# Designing an antibody Fv against a MoaD/ThiS family protein

The binder covers a patch of β-strands and adjoining loops on a MoaD/ThiS family protein from Gudongella oleilytica. The patch is largely hydrophobic, with a few polar and charged side chains.

Target sequence: MKIYVKYLGVMDYDLPLEIIINEGSTIKNLFDEILDDDKELFNSVFLVNNLPASLEQELKEGDTLLILQVLGGG

Starting Fv: VH: QVQLQESGPGLVKPSETLSLTCAVSGYSDSGGYSWGWIRQPPGKGLEWIGSIYLNEIPAYNPSLKSRVTISVDTSKNQFSLKLSSVTAADTAVYYCAGGEILTLAFDNWGQGTLVTVSS VL: QSVLTQPPSVSAAPGQKVTISCSGSSSVKNMDDVSWYQQLPGTAPKKLIYDVNKRASGIPDRFSGSKSGTSATLGITGLQTGDEADYYCGTPLNPDLYVFGGGTKLEIK

Here is the predicted structure of the unmutated complex.
């Protein structure tokens, strides 16, 4: 299935704008396949189609995933 | 049709705290939103002060971070700015703004309010 | 010294076209999330363009956006006197930092 990924953070990841993954994949599965299980991103804010999401959320064909790597707050 | 309106004192003395509130209307909590404050000194450009994601995750301009607090009161549909220890350099029109997080932009803006820092 | 550099002003006659550039410093990795804002005299800014080239609701197609490397461009064709305004580019650099360009004054002469 095809999904669209936007990343905003401080890491230098080489992510394509479009990613092909297996049907039934979760956000966590995407990281295991693409990001070498980088656990620093697990504390990011995830949005699927502008709705807050968890690592366990299943992705669907045509979804847009936004990854916000928030490093500090106030 | 989200609408934003700034309120607060237009005159603040040096060393005091600037305090503004933004009232939000026409917003239903159906997605990921951020709220922010931007300022514009007279005759100059826009400067981002800070934002707050999902009503609870603040981010502040590093040049102001030690003096800035943004908070949300969801029961009143309001968010606020506090900027401590002001000087004449903090004189500006202050805008509240907001938008869907996915757009990574400020979709909606208040009309702006001039705050003058003067003795 | 600015993170995003814009020309201070541009001018053109009604009916002509202009471009407004937004050049990122070395701290700018890309312009994938650039937006453009219009500020009419005496008013608040308004979003024109987001995600490089997507027009905000109600914005006519004579406004366009593009990018190349760490630079972005706003294009305006068929200039009208009502387009006389200040134009700002803006982009997040990361979730903890949003920056605006210095602004470009468009004069219609």
């Amino acid at each position: 299935m095809k999904i669209y990924v936007k990343y905003l953070g401080v890491m230098d990841y080489d992510l394509p704008l479009e990613i092909i993954i297996n049907e039934g994949s979760t956000i966590k599965n995407l990281f295991d396949e693409i990001l070498d299980d980088d656990k620093e991103l697990f504390n990011s804010v995830f949005l699927v189609n502008n709705l807050p999401a968890s690592l366990e959320q299943e992705l669907k064909e045509g979804d847009t995933l936004l990854i916000l790597q928030v490093l500090g707050g106030g | 049709q989200v609408q934003l309106q700034e309120s607060g004192p237009g005159l603040v003395k040096p060393s005091e705290t600037l305090s503004l509130t933004c009232a939000v209307s026409g917003y239903s909590d159906s997605g990921g939103y951020s709220w922010g404050w931007i300022r514009q000194p007279p005759g100059k450009g826009l400067e981002w002060i800070g934002s707050i994601y999902l009503n609870e995750i603040p981010a502040y301009n590093p040049s102001l971070k030690s003096r800035v607090t943004i908070s949300v009161d969801t029961s009143k549909n309001q968010f606020s700015l506090k900027l401590s220890s002001v000087t004449a350099a903090d004189t500006a029109v202050y805008y509240c703004a907001g938008g869907e997080i996915l757009t990574l932009a400020f979709d909606n803006w208040g009309q702006g309010t001039l705050v003058t820092v003067s003795s | 010294q600015s993170v995003l550099t814009q020309p201070p002003s541009v001018s053109a006659a009604p009916g002509q076209k202009v471009t407004i550039s937004c050049s990122g410093s070395s701290s700018v990795k890309n312009m994938d999330d650039v937006s453009w804002y219009q500020q009419l005299p005496g008013t608040a800014p308004k979003k024109l363009i987001y995600d490089v080239n997507k027009r905000a609701s109600g914005i006519p197609d004579r406004f366009s956006g593009s990018k190349s490397g760490t630079s972005a461009t706003l294009g305006i064709t068929g200039l009208q006197t009502g387009d006389e305004a200040d134009y700002y580019c803006g982009t997040p650099l990361n979730p903890d930092l949003y920056v605006f360009g210095g602004g470009t004054k468009l004069e219609i002469k």

Heavy- and light-chain residues carry the prefixes H: and L:, target residues have none, and numbering is sequential along each chain. All structures and binding effects here are computed, not measured. Each trial is compared with the working design, the best one so far.

## 1. H:Leu102Ile, H:Leu104Phe and L:Pro95Asp

Together, these changes are predicted to weaken binding. Originally, H:Leu102 in CDR-H3 rests against target Asn50 and Leu66, H:Leu104 grazes the strands, and L:Pro95 in CDR-L3 lies against Leu8, Gly9 and Leu68 through Val70. The variant cannot be placed reliably, so its contacts are unknown and no single change can be blamed.

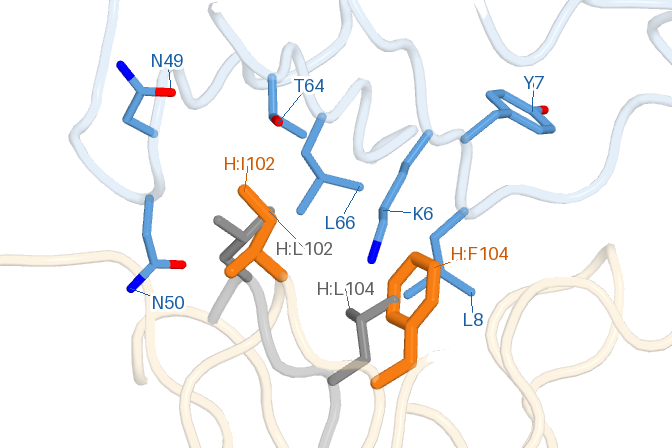
H:Leu102Ile and H:Leu104Phe near Lys6, Leu8, Asn50 and Leu66, with old side chains gray, new ones orange and target residues blue. Only one of the repeated predictions is pictured each time, with dashes for its possible hydrogen bonds; only those that persist from model to model count as bonds in the text.

## 2. H:Leu102Trp

This change is expected to enhance affinity. Tryptophan keeps the backbone hydrogen bonds to Lys6 and Asn50 and spreads across Tyr4, Val5, Lys6, Leu17 and Thr64 through Leu66. Its broad ring probably covers strand surface that leucine leaves exposed, outweighing contacts lost elsewhere with Asn50 and Val70. It joins the working design.

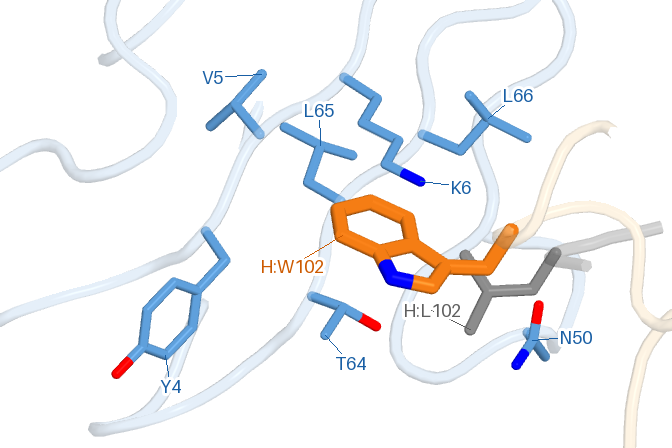
H:Leu102Trp with Tyr4, Val5, Lys6 and Leu66.

## 3. H:Thr103Tyr

The predicted effect is negative. Both side chains at this CDR-H3 position only brush Lys6. Nearby, H:Trp102 loses its Leu17 contact and its hydrogen bond to Asn50, while the Lys6 salt bridge passes from L:Asp51 to L:Asp33. The larger ring may unsettle its neighbor, and threonine stays.

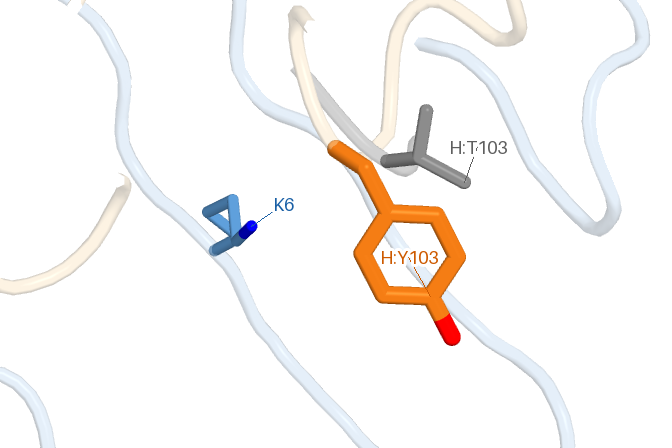
H:Thr103Tyr beside Lys6.

## 4. H:Gly31Asn

Asparagine at this CDR-H1 position is predicted to strengthen binding. Glycine skims Asn50, and asparagine also reaches Leu51, but only lightly. Such faint contacts do not explain the gain. The change is carried forward.

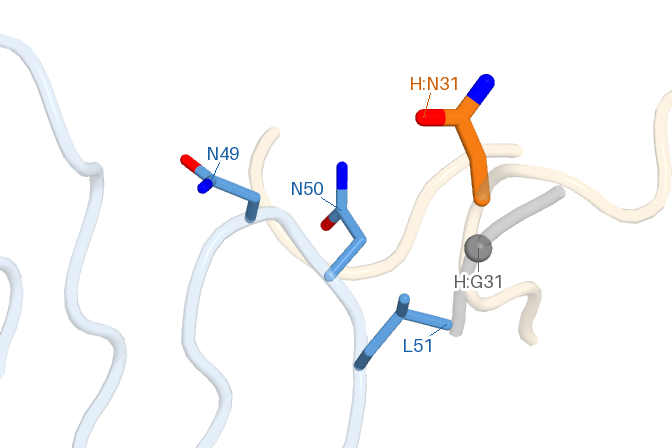
H:Gly31Asn near Asn49, Asn50 and Leu51.

## 5. L:Pro95Glu

Affinity is expected to fall. Proline sits against Leu8, Leu68 and Gln69, whereas glutamate makes only glancing contact with Gly9, Val10 and Leu71. A carboxylate is costly to bury between leucines, which may be why it leaves that site. Proline is retained.

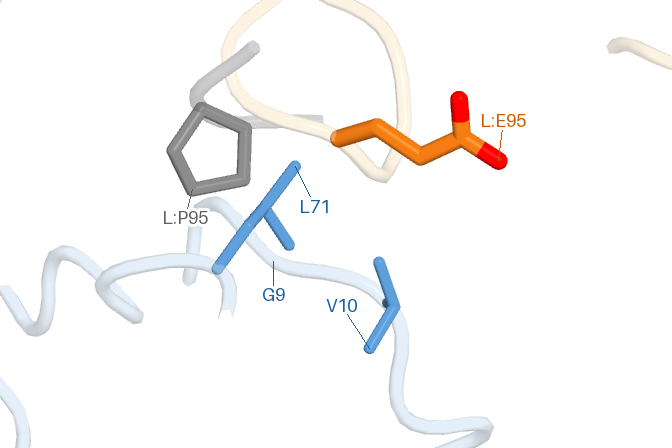
L:Pro95Glu near Gly9, Val10 and Leu71, with the old binder overlaid on the new pose.

## 6. L:Pro95Met and L:Asp96Tyr

This CDR-L3 pair is predicted to weaken binding. Methionine keeps proline's contacts and adds a backbone-to-backbone hydrogen bond with Leu8. Where aspartate hardly reaches Leu71 and Gly72, tyrosine leans on Leu71 and hydrogen-bonds to the backbones of Gln69 and Leu71.

Losses elsewhere may offset these additions: H:Leu104 trades Leu66 for Leu8, and H:Leu54 leaves Pro52. The working design is unchanged.

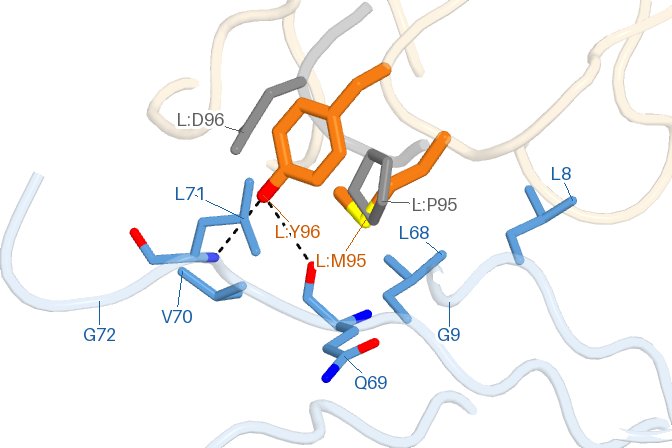
L:Pro95Met and L:Asp96Tyr with Leu8, Leu68, Gln69 and Leu71.

## 7. L:Pro95Met

For methionine alone, the predicted effect is negative. It preserves the contacts with Leu8, Leu68 and Gln69 and adds Val70, without the hydrogen bond to Leu8. These contacts do not account for the decline, though losing proline's rigidity might. The change is set aside.

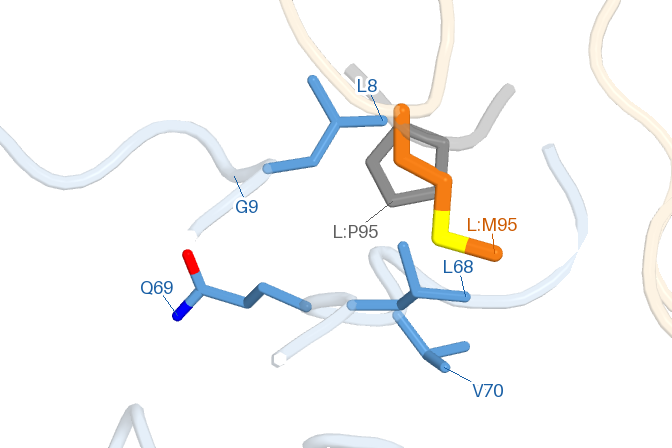
L:Pro95Met among Leu8, Leu68, Gln69 and Val70.

## 8. L:Asp96Tyr

Tyrosine alone is expected to reduce affinity. It replaces aspartate's marginal contacts by lying against Gln69 and Leu71 and hydrogen-bonding to the Gln69 backbone. However, the binder shifts: H:Trp102 loses Leu65 and its bond to Asn50, and H:Leu54 loses Pro52. The local gain may come at the heavy chain's expense, and aspartate remains.

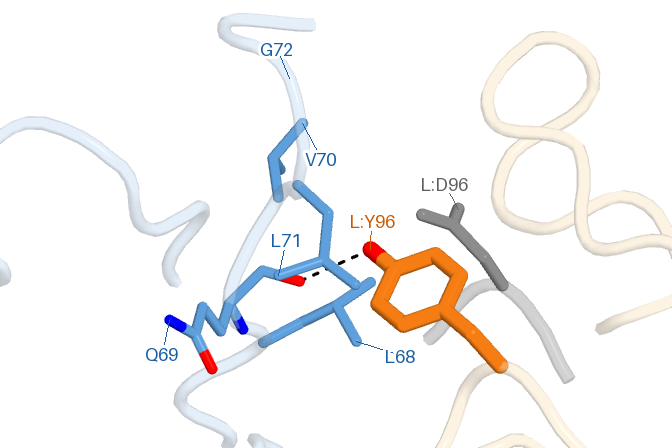
L:Asp96Tyr beside Gln69, Val70 and Leu71.

## 9. H:Leu54Arg and H:Ile101Phe

The pair is predicted to weaken binding greatly. In CDR-H2, leucine contacts Leu47 and Pro52, but arginine keeps only Pro52. In CDR-H3, isoleucine contacts Leu47 and Leu66, but phenylalanine keeps only Leu47. A charge and a rigid ring may fit these leucines poorly, though their effects cannot be separated. Neither is kept.

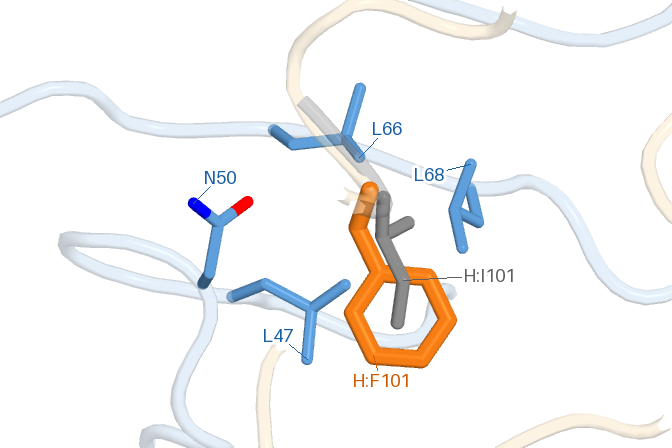
H:Ile101Phe near Leu47, Leu66 and Leu68.

## 10. H:Trp102Leu

Returning to leucine has a large negative predicted effect. The backbone bonds to Lys6 and Asn50 survive, but packing against Tyr4, Val5, Lys6, Leu17 and Leu65 disappears. Renewed Asn50 contacts from H:Gly32, H:Glu100 and H:Ile101 do not compensate, supporting the inference that broad strand coverage matters more. Tryptophan stays.

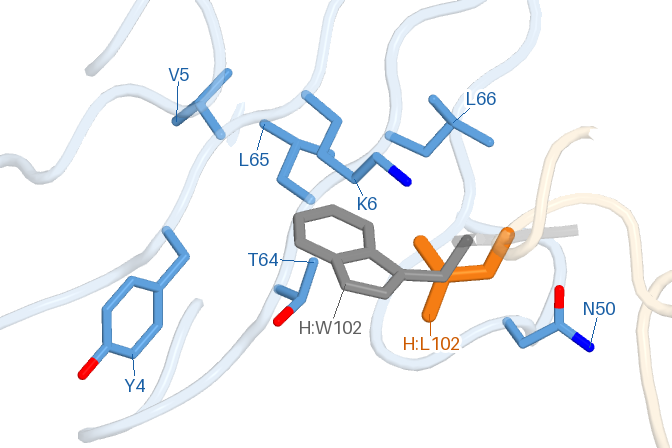
H:Trp102Leu with Tyr4, Val5, Lys6 and Asn50.

## 11. H:Leu104Met, L:Pro95Met and L:Asp96Tyr

This combination is expected to enhance affinity. H:Met104 contacts Leu8, where leucine contacted Leu66. L:Met95 keeps proline's packing and bonds to the Leu8 backbone, while L:Tyr96 engages Gln69 and Leu71. The binder repositions, bringing H:Leu54 and H:Ile101 onto Leu68 and pairing L:Lys29 with Asp12, although H:Trp102 again loses Leu65 and its Asn50 bond.

Only H:Leu104Met distinguishes this variant from trial 6, so it tips the balance in this setting, perhaps because its flexible side chain accommodates the altered CDR-L3. Its effect alone is untested. All three changes enter the working design.

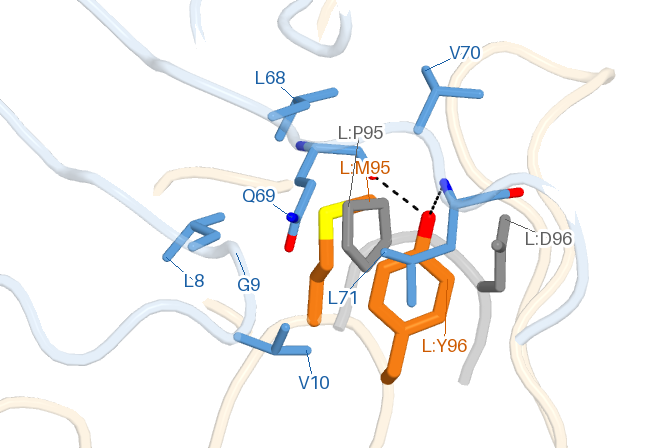
L:Pro95Met and L:Asp96Tyr with Leu8, Val10, Gln69 and Leu71.

## 12. L:Val34Gly and L:Asn53Ser

Predicted binding is essentially unchanged. These positions, in CDR-L1 and CDR-L2, make no lasting target contact before or after, consistent with a neutral result. The changes are not adopted.

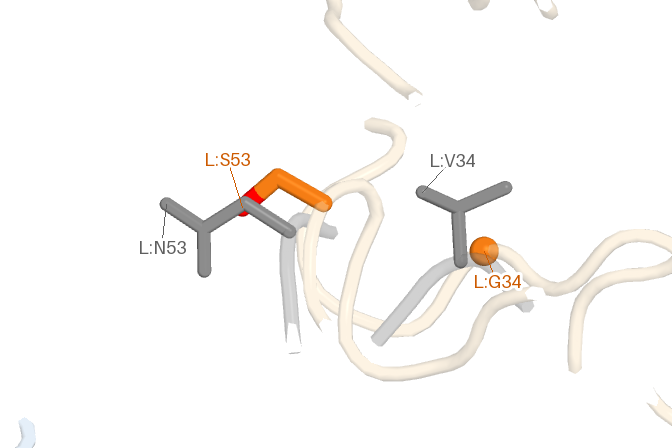
L:Val34Gly and L:Asn53Ser, with no target residue close enough to draw.

## 13. H:Asn31Val, H:Gly32Tyr and H:Ile101Trp

These changes are expected to reduce affinity sharply. Beforehand, H:Asn31 and H:Gly32 lie lightly against the surface around Asn50, and H:Ile101 presses on Leu66 and Leu68. Afterward, no dependable binding arrangement emerges. The added rings may crowd the interface, but the cause is unresolved, and all three changes are dropped.

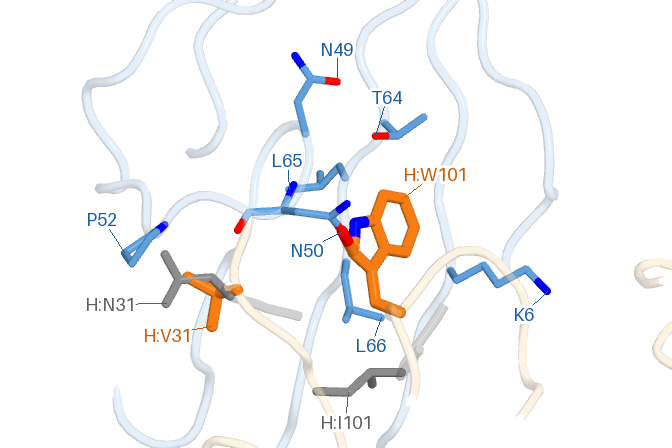
H:Ile101Trp and H:Asn31Val near Asn50, Pro52 and Leu66.

## 14. H:Ser34Met and H:Thr103Tyr

The predicted effect of this pair is positive. H:Met34 in CDR-H1, like serine, has no sustained target contact, and H:Tyr103, like threonine, only grazes Lys6. The contacts offer no explanation. Since tyrosine was unfavorable in trial 3, either H:Met34 or the changes accumulated since then may matter. Both are carried forward.

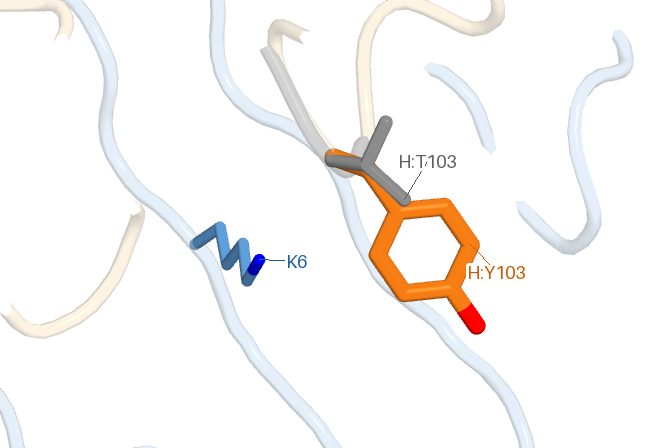
H:Thr103Tyr next to Lys6.

## 15. H:Asn31Tyr, L:Asp33Trp and L:Met95Phe

Binding is predicted to weaken substantially. H:Tyr31 adds Pro52 to asparagine's Leu51 contact. L:Trp33 in CDR-L1 covers Lys6, Leu8 and Leu66 but forfeits aspartate's salt bridge with Lys6. L:Phe95 retains only Leu68, losing Gly9, Gln69 and both the packing and hydrogen bond with Leu8. These polar and packing losses are plausible causes, though no change is isolated. None is kept.

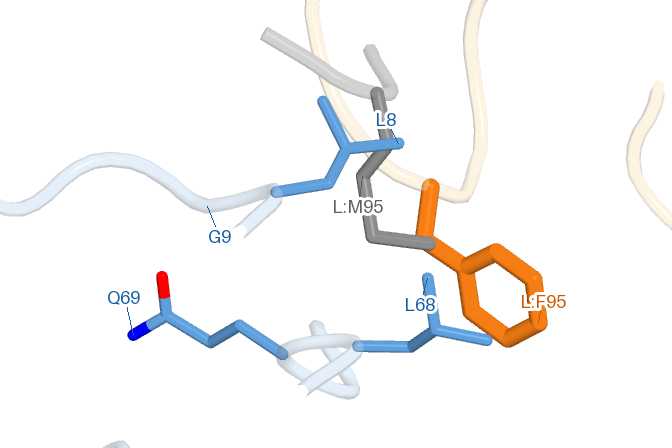
L:Met95Phe near Leu8, Gly9, Leu68 and Gln69.

## The final design and what the target favors

The best design is that of trial 14, predicted to bind much more strongly than the start, with a confidently modelled interface. It carries H:Gly31Asn, H:Ser34Met, H:Leu102Trp, H:Thr103Tyr, H:Leu104Met, L:Pro95Met and L:Asp96Tyr.

Final Fv: VH: QVQLQESGPGLVKPSETLSLTCAVSGYSDSNGYMWGWIRQPPGKGLEWIGSIYLNEIPAYNPSLKSRVTISVDTSKNQFSLKLSSVTAADTAVYYCAGGEIWYMAFDNWGQGTLVTVSS VL: QSVLTQPPSVSAAPGQKVTISCSGSSSVKNMDDVSWYQQLPGTAPKKLIYDVNKRASGIPDRFSGSKSGTSATLGITGLQTGDEADYYCGTPLNMYLYVFGGGTKLEIK

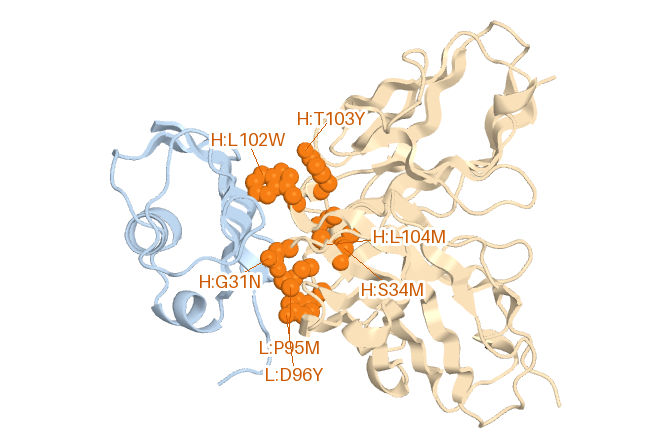
The final complex, with the target pale blue, the binder pale orange and side chains that differ from the start as orange spheres.

The predictions most clearly favor tryptophan at H:102, spanning the strands around Tyr4, Lys6 and Leu66. Beside it, aliphatic H:Leu54 and H:Ile101 cover Leu47, Leu66 and Leu68. Around Leu8 and Gln69 through Leu71, they favor H:Met104, L:Met95 and L:Tyr96 as a set, since the light-chain changes are unfavorable without H:Met104. At the edges, asparagine is preferred to glycine at H:31, and the final model pairs L:Asp33 with Lys6 and L:Lys29 with Asp12.

The predictions argue against shrinking H:102 to leucine or putting an acidic residue at L:95. Combinations placing an aromatic ring at H:101, or replacing L:Asp33 and L:Met95 with aromatics, also fare poorly, although individual responsibility is uncertain.